Mutations in a 69-residue minibinder against a response regulatory domain-containing protein

The target was a response regulatory domain-containing protein from Sphingomonadales.

Target sequence: MSCDYDGRGADGVMADSKGREREGMAEGKSILVVEDEAMIGMMLEDYLETLGYRLHGIAMSVDDACDQARQGGFDAALIDCNLQGEKSWPVADILAERGVPFVFATGGMADDLPQQHASRPTLAKPFTIGAVERALGKVLAAG

Starting binder sequence: PSPRERRRERRRLLNAFLADQMIAAYAREHGGDPARLERIRAEALRFLEENPDASHDEKFEHVERLLYQ

This is the structural model for those sequences.
Amino acid sequence: MSCDYDGRGADGVMADSKGREREGMAEGKSILVVEDEAMIGMMLEDYLETLGYRLHGIAMSVDDACDQARQGGFDAALIDCNLQGEKSWPVADILAERGVPFVFATGGMADDLPQQHASRPTLAKPFTIGAVERALGKVLAAG
Amino acid sequence: PSPRERRRERRRLLNAFLADQMIAAYAREHGGDPARLERIRAEALRFLEENPDASHDEKFEHVERLLYQ
């Protein structure tokens, strides 16, 4: 898979302690993960650590995710569209209201985003670490 | 078990989960003979165990190659 040419904004090349150049803009940013499958949560924890992000926490229900979204304290979120049979739209609504960037994770082609979130970036499962890196980098750069 | 052993066990579990997710996605889209898919799973896991220095991209690409041969 070739590098995404999405115009990540850093001038020049920045190396981190792991030698990740240009892709290491994640340093210190904390990410809320909203995911109800434990193995996916573990995989995302591993990916975030490898990419230089900090895991804020893993919310496994809409109610917990809404509570954490209201409390804040993280820089972005990766939220599954479906949590235990419920849609995560209320979580997305709170994040949007508070100006916190986020990416939807989808389990398939049938996920219809509500109109207020139609332009939000999405990741199809199964994720690659590169896809997670690009999606989070994009939403954090936009702001 | 030691912290090093726990990290290896976690890595082994996550590698198996990655392979299983990729195989399931392939099967949903293309179908496939279950016996072939199980052989691909076994080969994927052997590669991942034998190549601990492989990057995540290399792991993903290898499993993808096995599925789409």
């Amino acid at each position: 898979m070739s590098c995404d040419y999405d115009g990540r904004g850093a001038d020049g090349v920045m190396a981190d302690s792991k030698g990740r150049e240009r892709e290491g803009m994640a340093e210190g940013k904390s990410i809320l993960v909203v995911e109800d499958e434990a193995m996916i949560g573990m995989m995302l924890e591993d990916y975030l650590e490898t990419l230089g992000y900090r895991l804020h926490g893993i919310a496994m229900s809409v109610d917990d995710a809404c509570d954490q979204a209201r409390q804040g304290g993280f820089d972005a979120a990766l939220i599954d569209c479906n949590l235990q049979g419920e849609k995560s739209w209320p979580v997305a609504d709170i994040l949007a209201e508070r100006g916190v960037p986020f990416v939807f994770a989808t389990g398939g082609m049938a996920d219809d985003l509500p109109q207020q979130h139609a332009s939000r970036p999405t990741l199809a499962k199964p994720f690659t670490i590169g896809a997670v890196e690009r999606a989070l980098g994009k939403v954090l750069a936009a702001g | 078990p030691s912290p090093r052993e726990r990290r290896r066990e976690r890595r082994r579990l996550l590698n198996a989960f990655l392979a299983d997710q990729m195989i399931a996605a392939y099967a949903r889209e293309h179908g496939g003979d279950p016996a072939r898919l199980e052989r691909i799973r076994a080969e994927a896991l052997r590669f991942l165990e034998e190549n601990p220095d492989a990057s995540h991209d290399e792991k993903f690409e290898h499993v993808e190659r096995l599925l789409y041969q």

All structures and binding outcomes described here were computational predictions, and none was measured experimentally.

The first design, L13K/L14Y, was predicted to impair binding relative to the starting binder, which remained the current lead. In the binder's first helix, L13 had only grazed target M39, whereas L14 had rested against target M42, M43 and D46. The variant could not be placed reliably on the target. A new charge and a bulky ring may have suited this methionine-rich surface poorly.

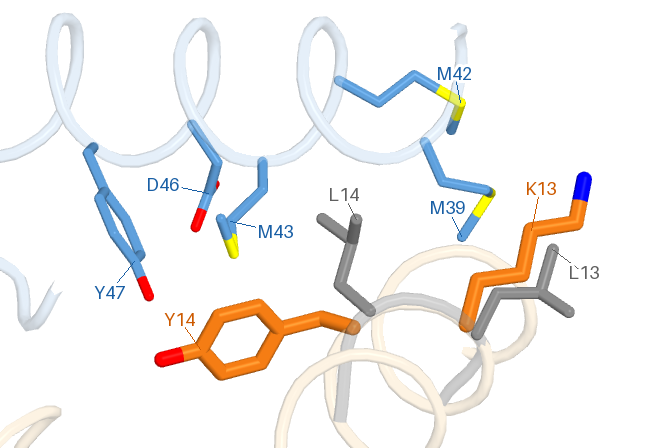
L13K/L14Y laid onto the earlier pose near target M39, M42, M43 and D46, with old side chains gray, new ones orange and target residues blue. Dashes in these pictures mark polar contacts in a single prediction; the discussion ignores those that don't recur across predictions.

L13V/L14Y/H56N/F60K also came out behind in the prediction, without a dependable pose. In the binder's third helix, H56 had hydrogen-bonded to target Y47 and lain against Y47, T128 and I129, while F60 had contacted T128. Replacing both rings with flexible polar side chains plausibly weakened this packing, although L14Y was again present.

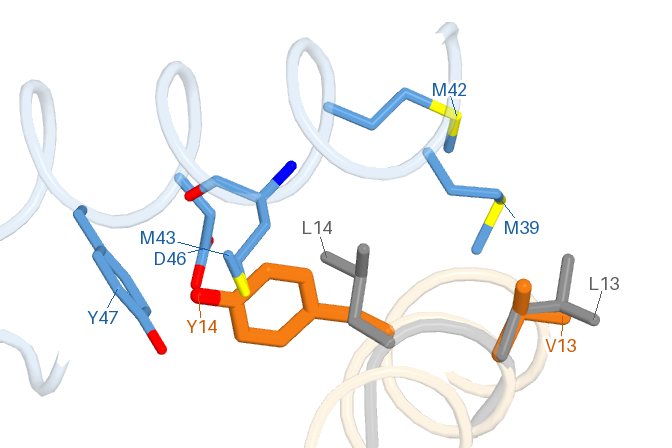
L13V and L14Y laid onto the earlier pose near target M39, M42, M43 and D46.

R10M/F17M/H56F/F60Y was computed to be unfavorable. Binder R10 had formed a salt bridge with target E45 and a hydrogen bond to the M42 backbone, and binder F17 had covered target M39, I40 and M43. Methionine at 10 and phenylalanine at 56 could not reproduce the original polar bonds, but with no trustworthy pose the cause stayed open.

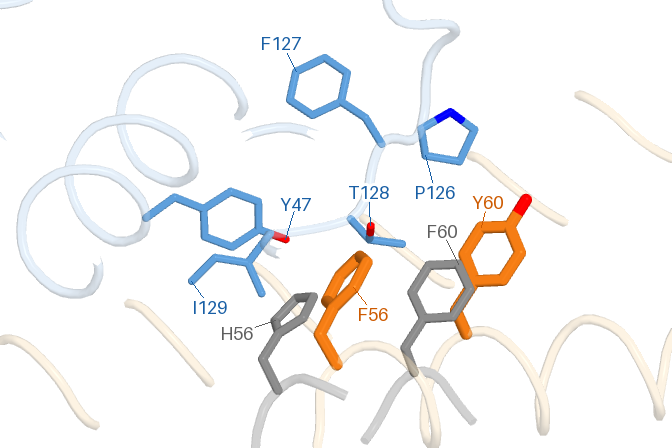
H56F and F60Y beside target Y47, P126, T128 and I129.

E9R/L13A/F17R/H56E underperformed in silico and gave no settled binding mode. Binder E9 had lacked a steady contact and L13 had been marginal. The likelier liabilities were an arginine facing the target's nonpolar M39, I40 and M43, and a glutamate replacing the ring beside target Y47 and I129.

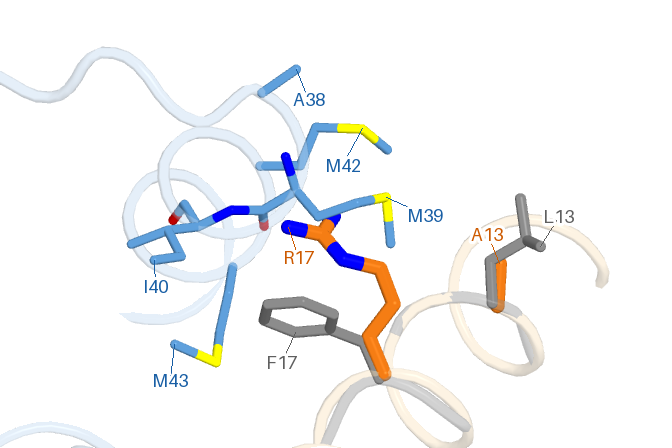
F17R and L13A laid onto the earlier pose near target M39, I40, M42 and M43.

L14Y/F17W was predicted to impair binding, and its placement was uncertain. Both mutations enlarged binder side chains that already met the target helix around M43, so crowding was a reasonable explanation. Every design containing L14Y had fallen behind, though none tested it alone.

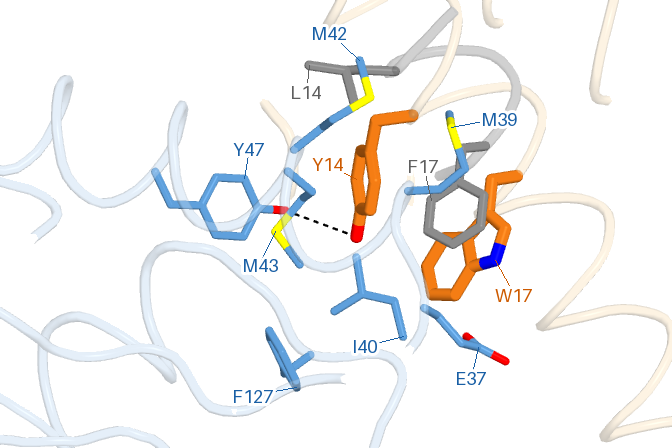
L14Y and F17W near target M39, I40, M42 and M43.

A25K/F60D came out behind in the prediction, again with no reliable pose. Binder A25 had brushed target P126, and F60 had leaned on T128 in the same loop. Introducing charges beside this uncharged loop, while removing an aromatic ring, probably made the surfaces less compatible.

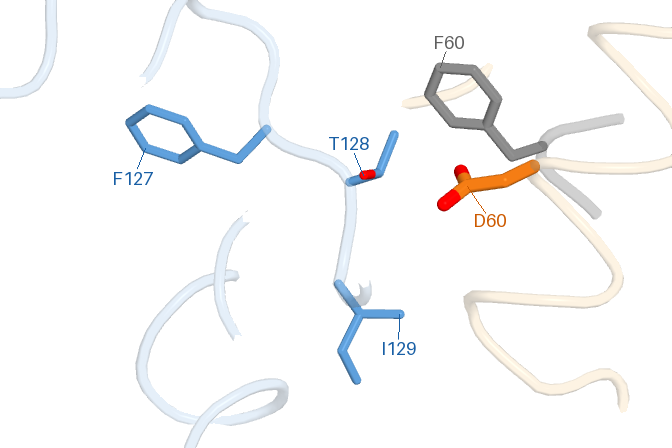
F60D beside target F127, T128 and I129.

R12A/H56Y was predicted to improve binding and became the current lead. Binder position 12 had no steady contact before or after, which pointed to position 56. Histidine had hydrogen-bonded to target Y47; tyrosine instead bonded to D46 and lay against D46, Y47 and I129, giving up the contact with T128. Its longer side chain apparently allowed the hydroxyl to reach the carboxylate while the ring stayed on nonpolar surface.

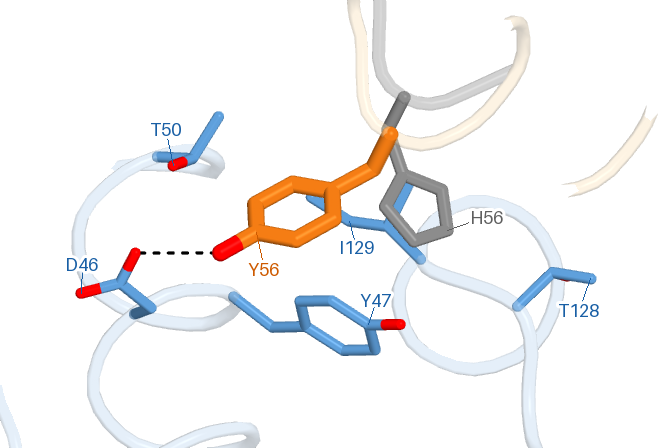
H56Y among target D46, Y47, T128 and I129.

Added to that lead, E9A/L13M/F17I/M22I outperformed it in silico, and all four mutations were carried forward. Binder M13 reached target M42, I17 contacted M39 and M43 where phenylalanine had contacted M39 and I40, and I22 settled onto P126, which methionine had only skimmed. Position 9 stayed out of contact. Binder Q21 gained a hydrogen bond to the target F127 backbone, while R10 lost its interactions with M42 and E45. Better nonpolar fit may have outweighed that loss, but no single mutation could be credited.

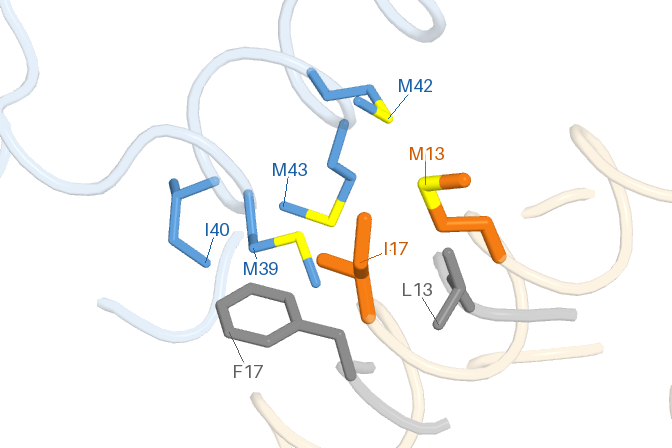
F17I and L13M against target M39, I40, M42 and M43.

L14I/D57E was computed to be strongly unfavorable. Binder I14 met target M42 and D46 just as leucine had, and position 57 remained peripheral, near target I129 and G130. Binder R10 recovered its salt bridge to target E45, and Q21 lost its bond to F127. These modest contact changes did not explain so large a drop.

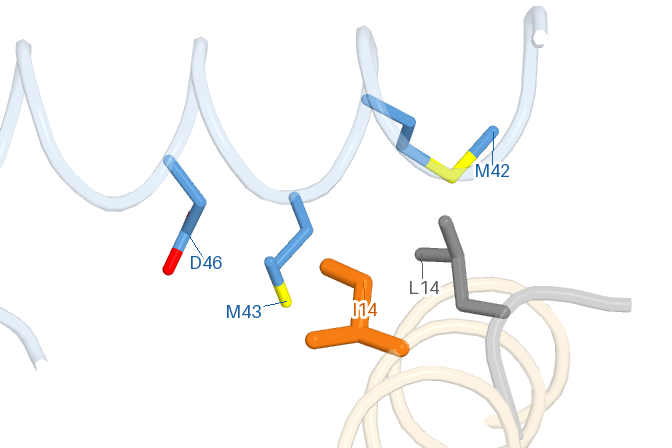
L14I beside target M42, M43 and D46.

F60W/H62Y came out ahead in the prediction and became the current lead. Binder F60 had contacted target P126 and T128, and the larger tryptophan added F127, whereas position 62 made no steady contact as either residue. Binder Q21 and I22 both left P126, and Q21 lost its hydrogen bond to F127. Broader coverage of the loop by the indole ring presumably compensated.

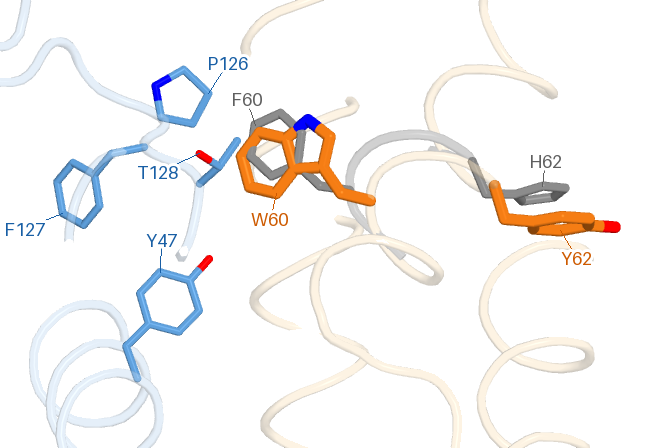
F60W and H62Y, shown with target Y47, P126, F127 and T128.

L14I/I17L was predicted to impair binding severely, and no credible pose emerged. In the current lead, binder L14 lay on target M42 and D46, and I17 on M39, M42 and M43. The swap preserved size and hydrophobicity but moved the side-chain branch points, suggesting that shape mattered. L14I had now appeared in two large setbacks, each time with another mutation.

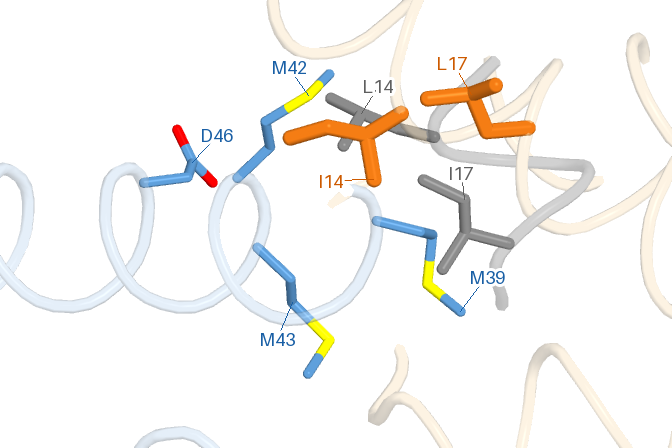
L14I and I17L near target M39, M42, M43 and D46.

I17F/A42Q/Y56H/W60F, which restored three starting residues, fell far behind in the prediction. Binder H56 kept target Y47 and I129 but lost the hydrogen bond and packing with D46. F60 still spanned the target loop, F17 exchanged M42 for I40, and binder position 42, in the second helix, remained out of contact. Binder L14 also disengaged from target D46, and Q21 from I40. Reduced engagement of D46 was a plausible contributor.

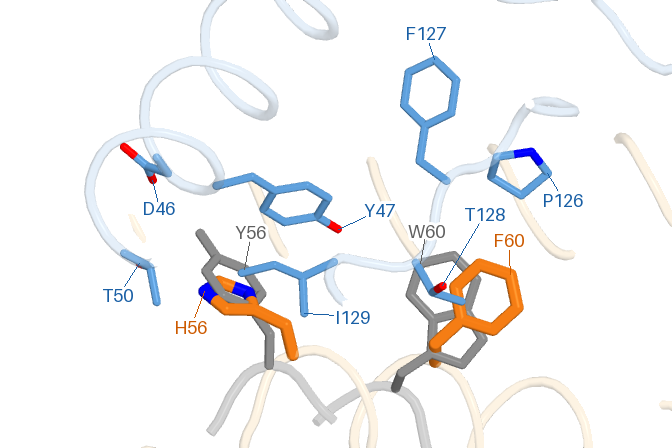
Y56H and W60F with target D46, Y47, P126, F127, T128 and I129.

I17F/A35G left predicted binding essentially unchanged and was not adopted. Binder F17 again contacted target I40 in place of M42, while position 35 had no steady contact. The pose shifted: binder R10 regained its bonds to the target's M42 backbone and E45, but M13 left M42, L14 left D46 and Q21 left I40. Position 17 thus appeared to accept either residue, making I17F alone an unlikely cause of the preceding decline.

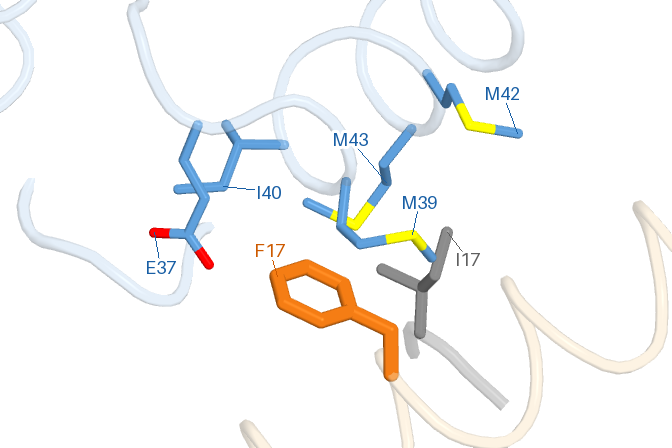
I17F against target M39, I40, M42 and M43.

R7K/R39A was computed to be roughly neutral, and the current lead was retained. Neither binder position touched the target consistently before or after mutation, in keeping with the lack of effect.

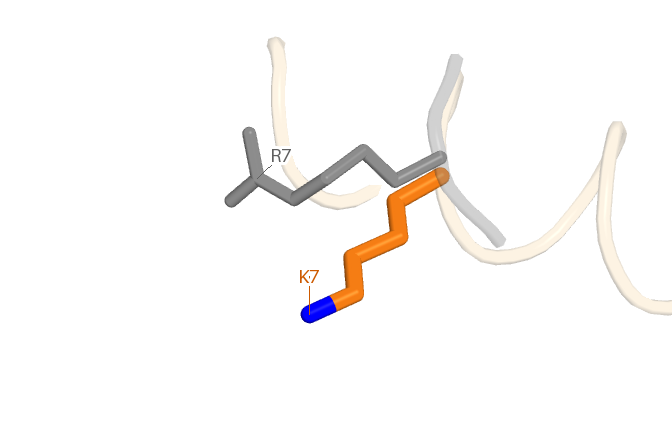
R7K, with no target residue close enough to be drawn.

A25Y/W60V underperformed by a wide margin in silico and could not be positioned with confidence. Binder A25 had sat against target P126, and W60 across P126, F127 and T128. Valine was probably too small to cover the loop, and tyrosine may have been too large for the alanine's place.

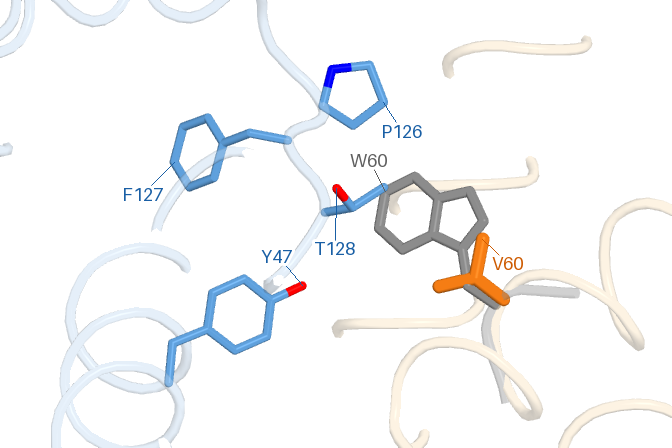
W60V laid onto the earlier pose near target P126, F127 and T128.

L14E/L18Y/A25I/Y56D was predicted to impair binding greatly, leaving no dependable pose. Binder L14 and Y56 had both contacted target D46, so acids at these positions would be expected to repel it while sacrificing packing. The mutations also added bulk at binder L18, which had grazed target Y47, and at A25 beside P126.

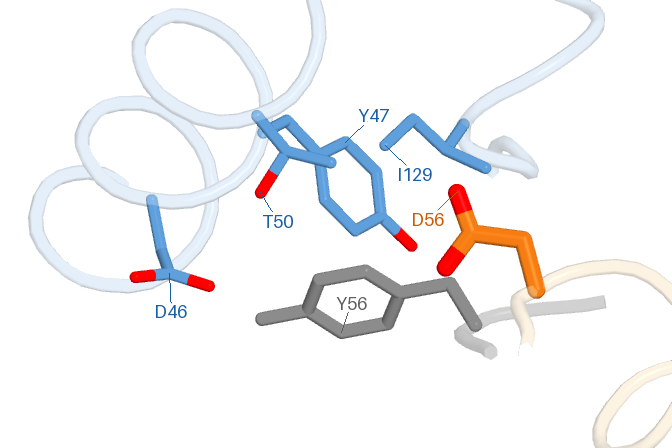
Y56D laid onto the earlier pose near target D46, Y47 and I129.

A42E/W60F came out behind in the prediction. Binder F60 kept target P126 and T128 but lost F127, and binder Q21 recovered its P126 contact and its hydrogen bond to the F127 backbone. Because binder position 42 stayed out of contact, the result suggested that tryptophan contributed more than the Q21 interactions it displaced.

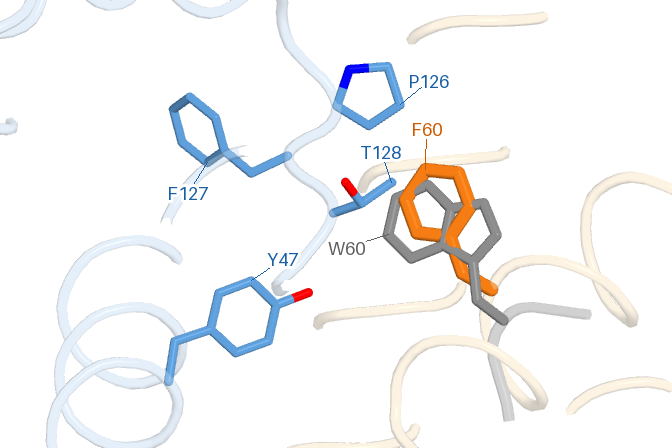
W60F beside target P126, F127 and T128.

R10F/L14F/I17V/Y56R was computed to be highly unfavorable, with no reliable placement. In the current lead, binder R10 lay along target M42 and formed a salt bridge with D46. The mutations removed that charge and the Y56 ring, enlarged L14 and shortened I17. An arginine at 56 could in principle have paired with target D46, but it did not rescue this combination.

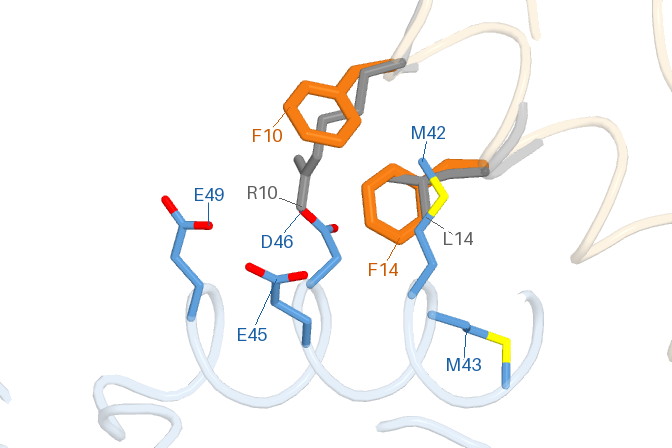
R10F and L14F laid onto the earlier pose near target M42, M43, E45 and D46.

A25F/Y56F strongly underperformed in silico and yielded no convincing pose. Phenylalanine at binder position 56 lacked the hydroxyl that had bonded to target D46, while phenylalanine at 25 put a large ring where alanine had met target P126. The lost bond, crowding or both could have been responsible.

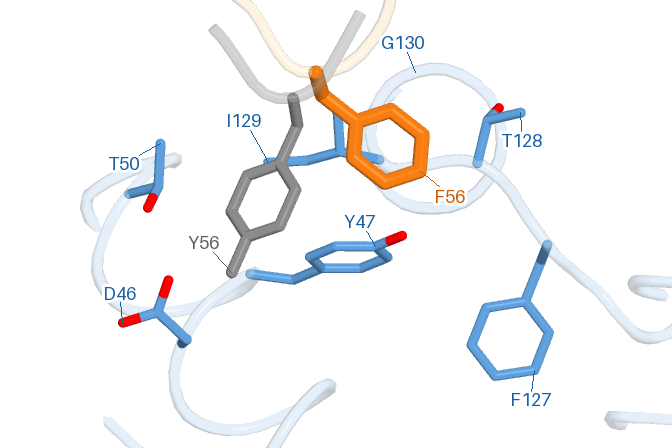
Y56F laid onto the earlier pose near target D46, Y47 and I129.

The best design overall was E9A/R12A/L13M/F17I/M22I/H56Y/F60W/H62Y. It came out far ahead of the starting binder in the prediction and had a confidently modelled interface.

Final binder sequence: PSPRERRRARRAMLNAILADQIIAAYAREHGGDPARLERIRAEALRFLEENPDASYDEKWEYVERLLYQ

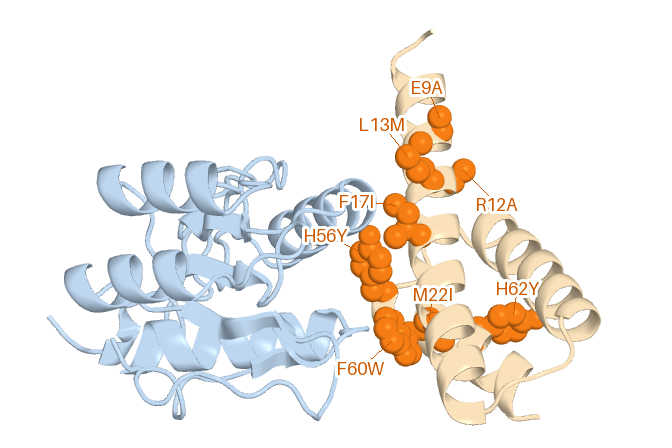
The final complex, with the target pale blue, the binder pale orange and side chains that differ from the start as orange spheres.

The predictions favored a binder that covered the target's methionine-rich helix with nonpolar side chains: M13 and L14 on target M42, and isoleucine or phenylalanine at 17 on M39 and M43, with binder Q21 alongside on I40 and M43. At target D46, they favored tyrosine at binder position 56, supplying both a hydrogen bond and a ring against Y47 and I129. Binder R10 added a salt bridge to D46, although its partners varied between designs. On the target's P126–T128 loop, the preferred arrangement was a broad tryptophan at 60 with a small alanine at 25.

The predictions disfavored designs that replaced L14, enlarged A25, placed acids near target D46, or put charged or small residues at 60. They also disfavored every design that exchanged Y56 or W60 once these were in place. Because each design combined mutations, these preferences remained inferences about individual positions.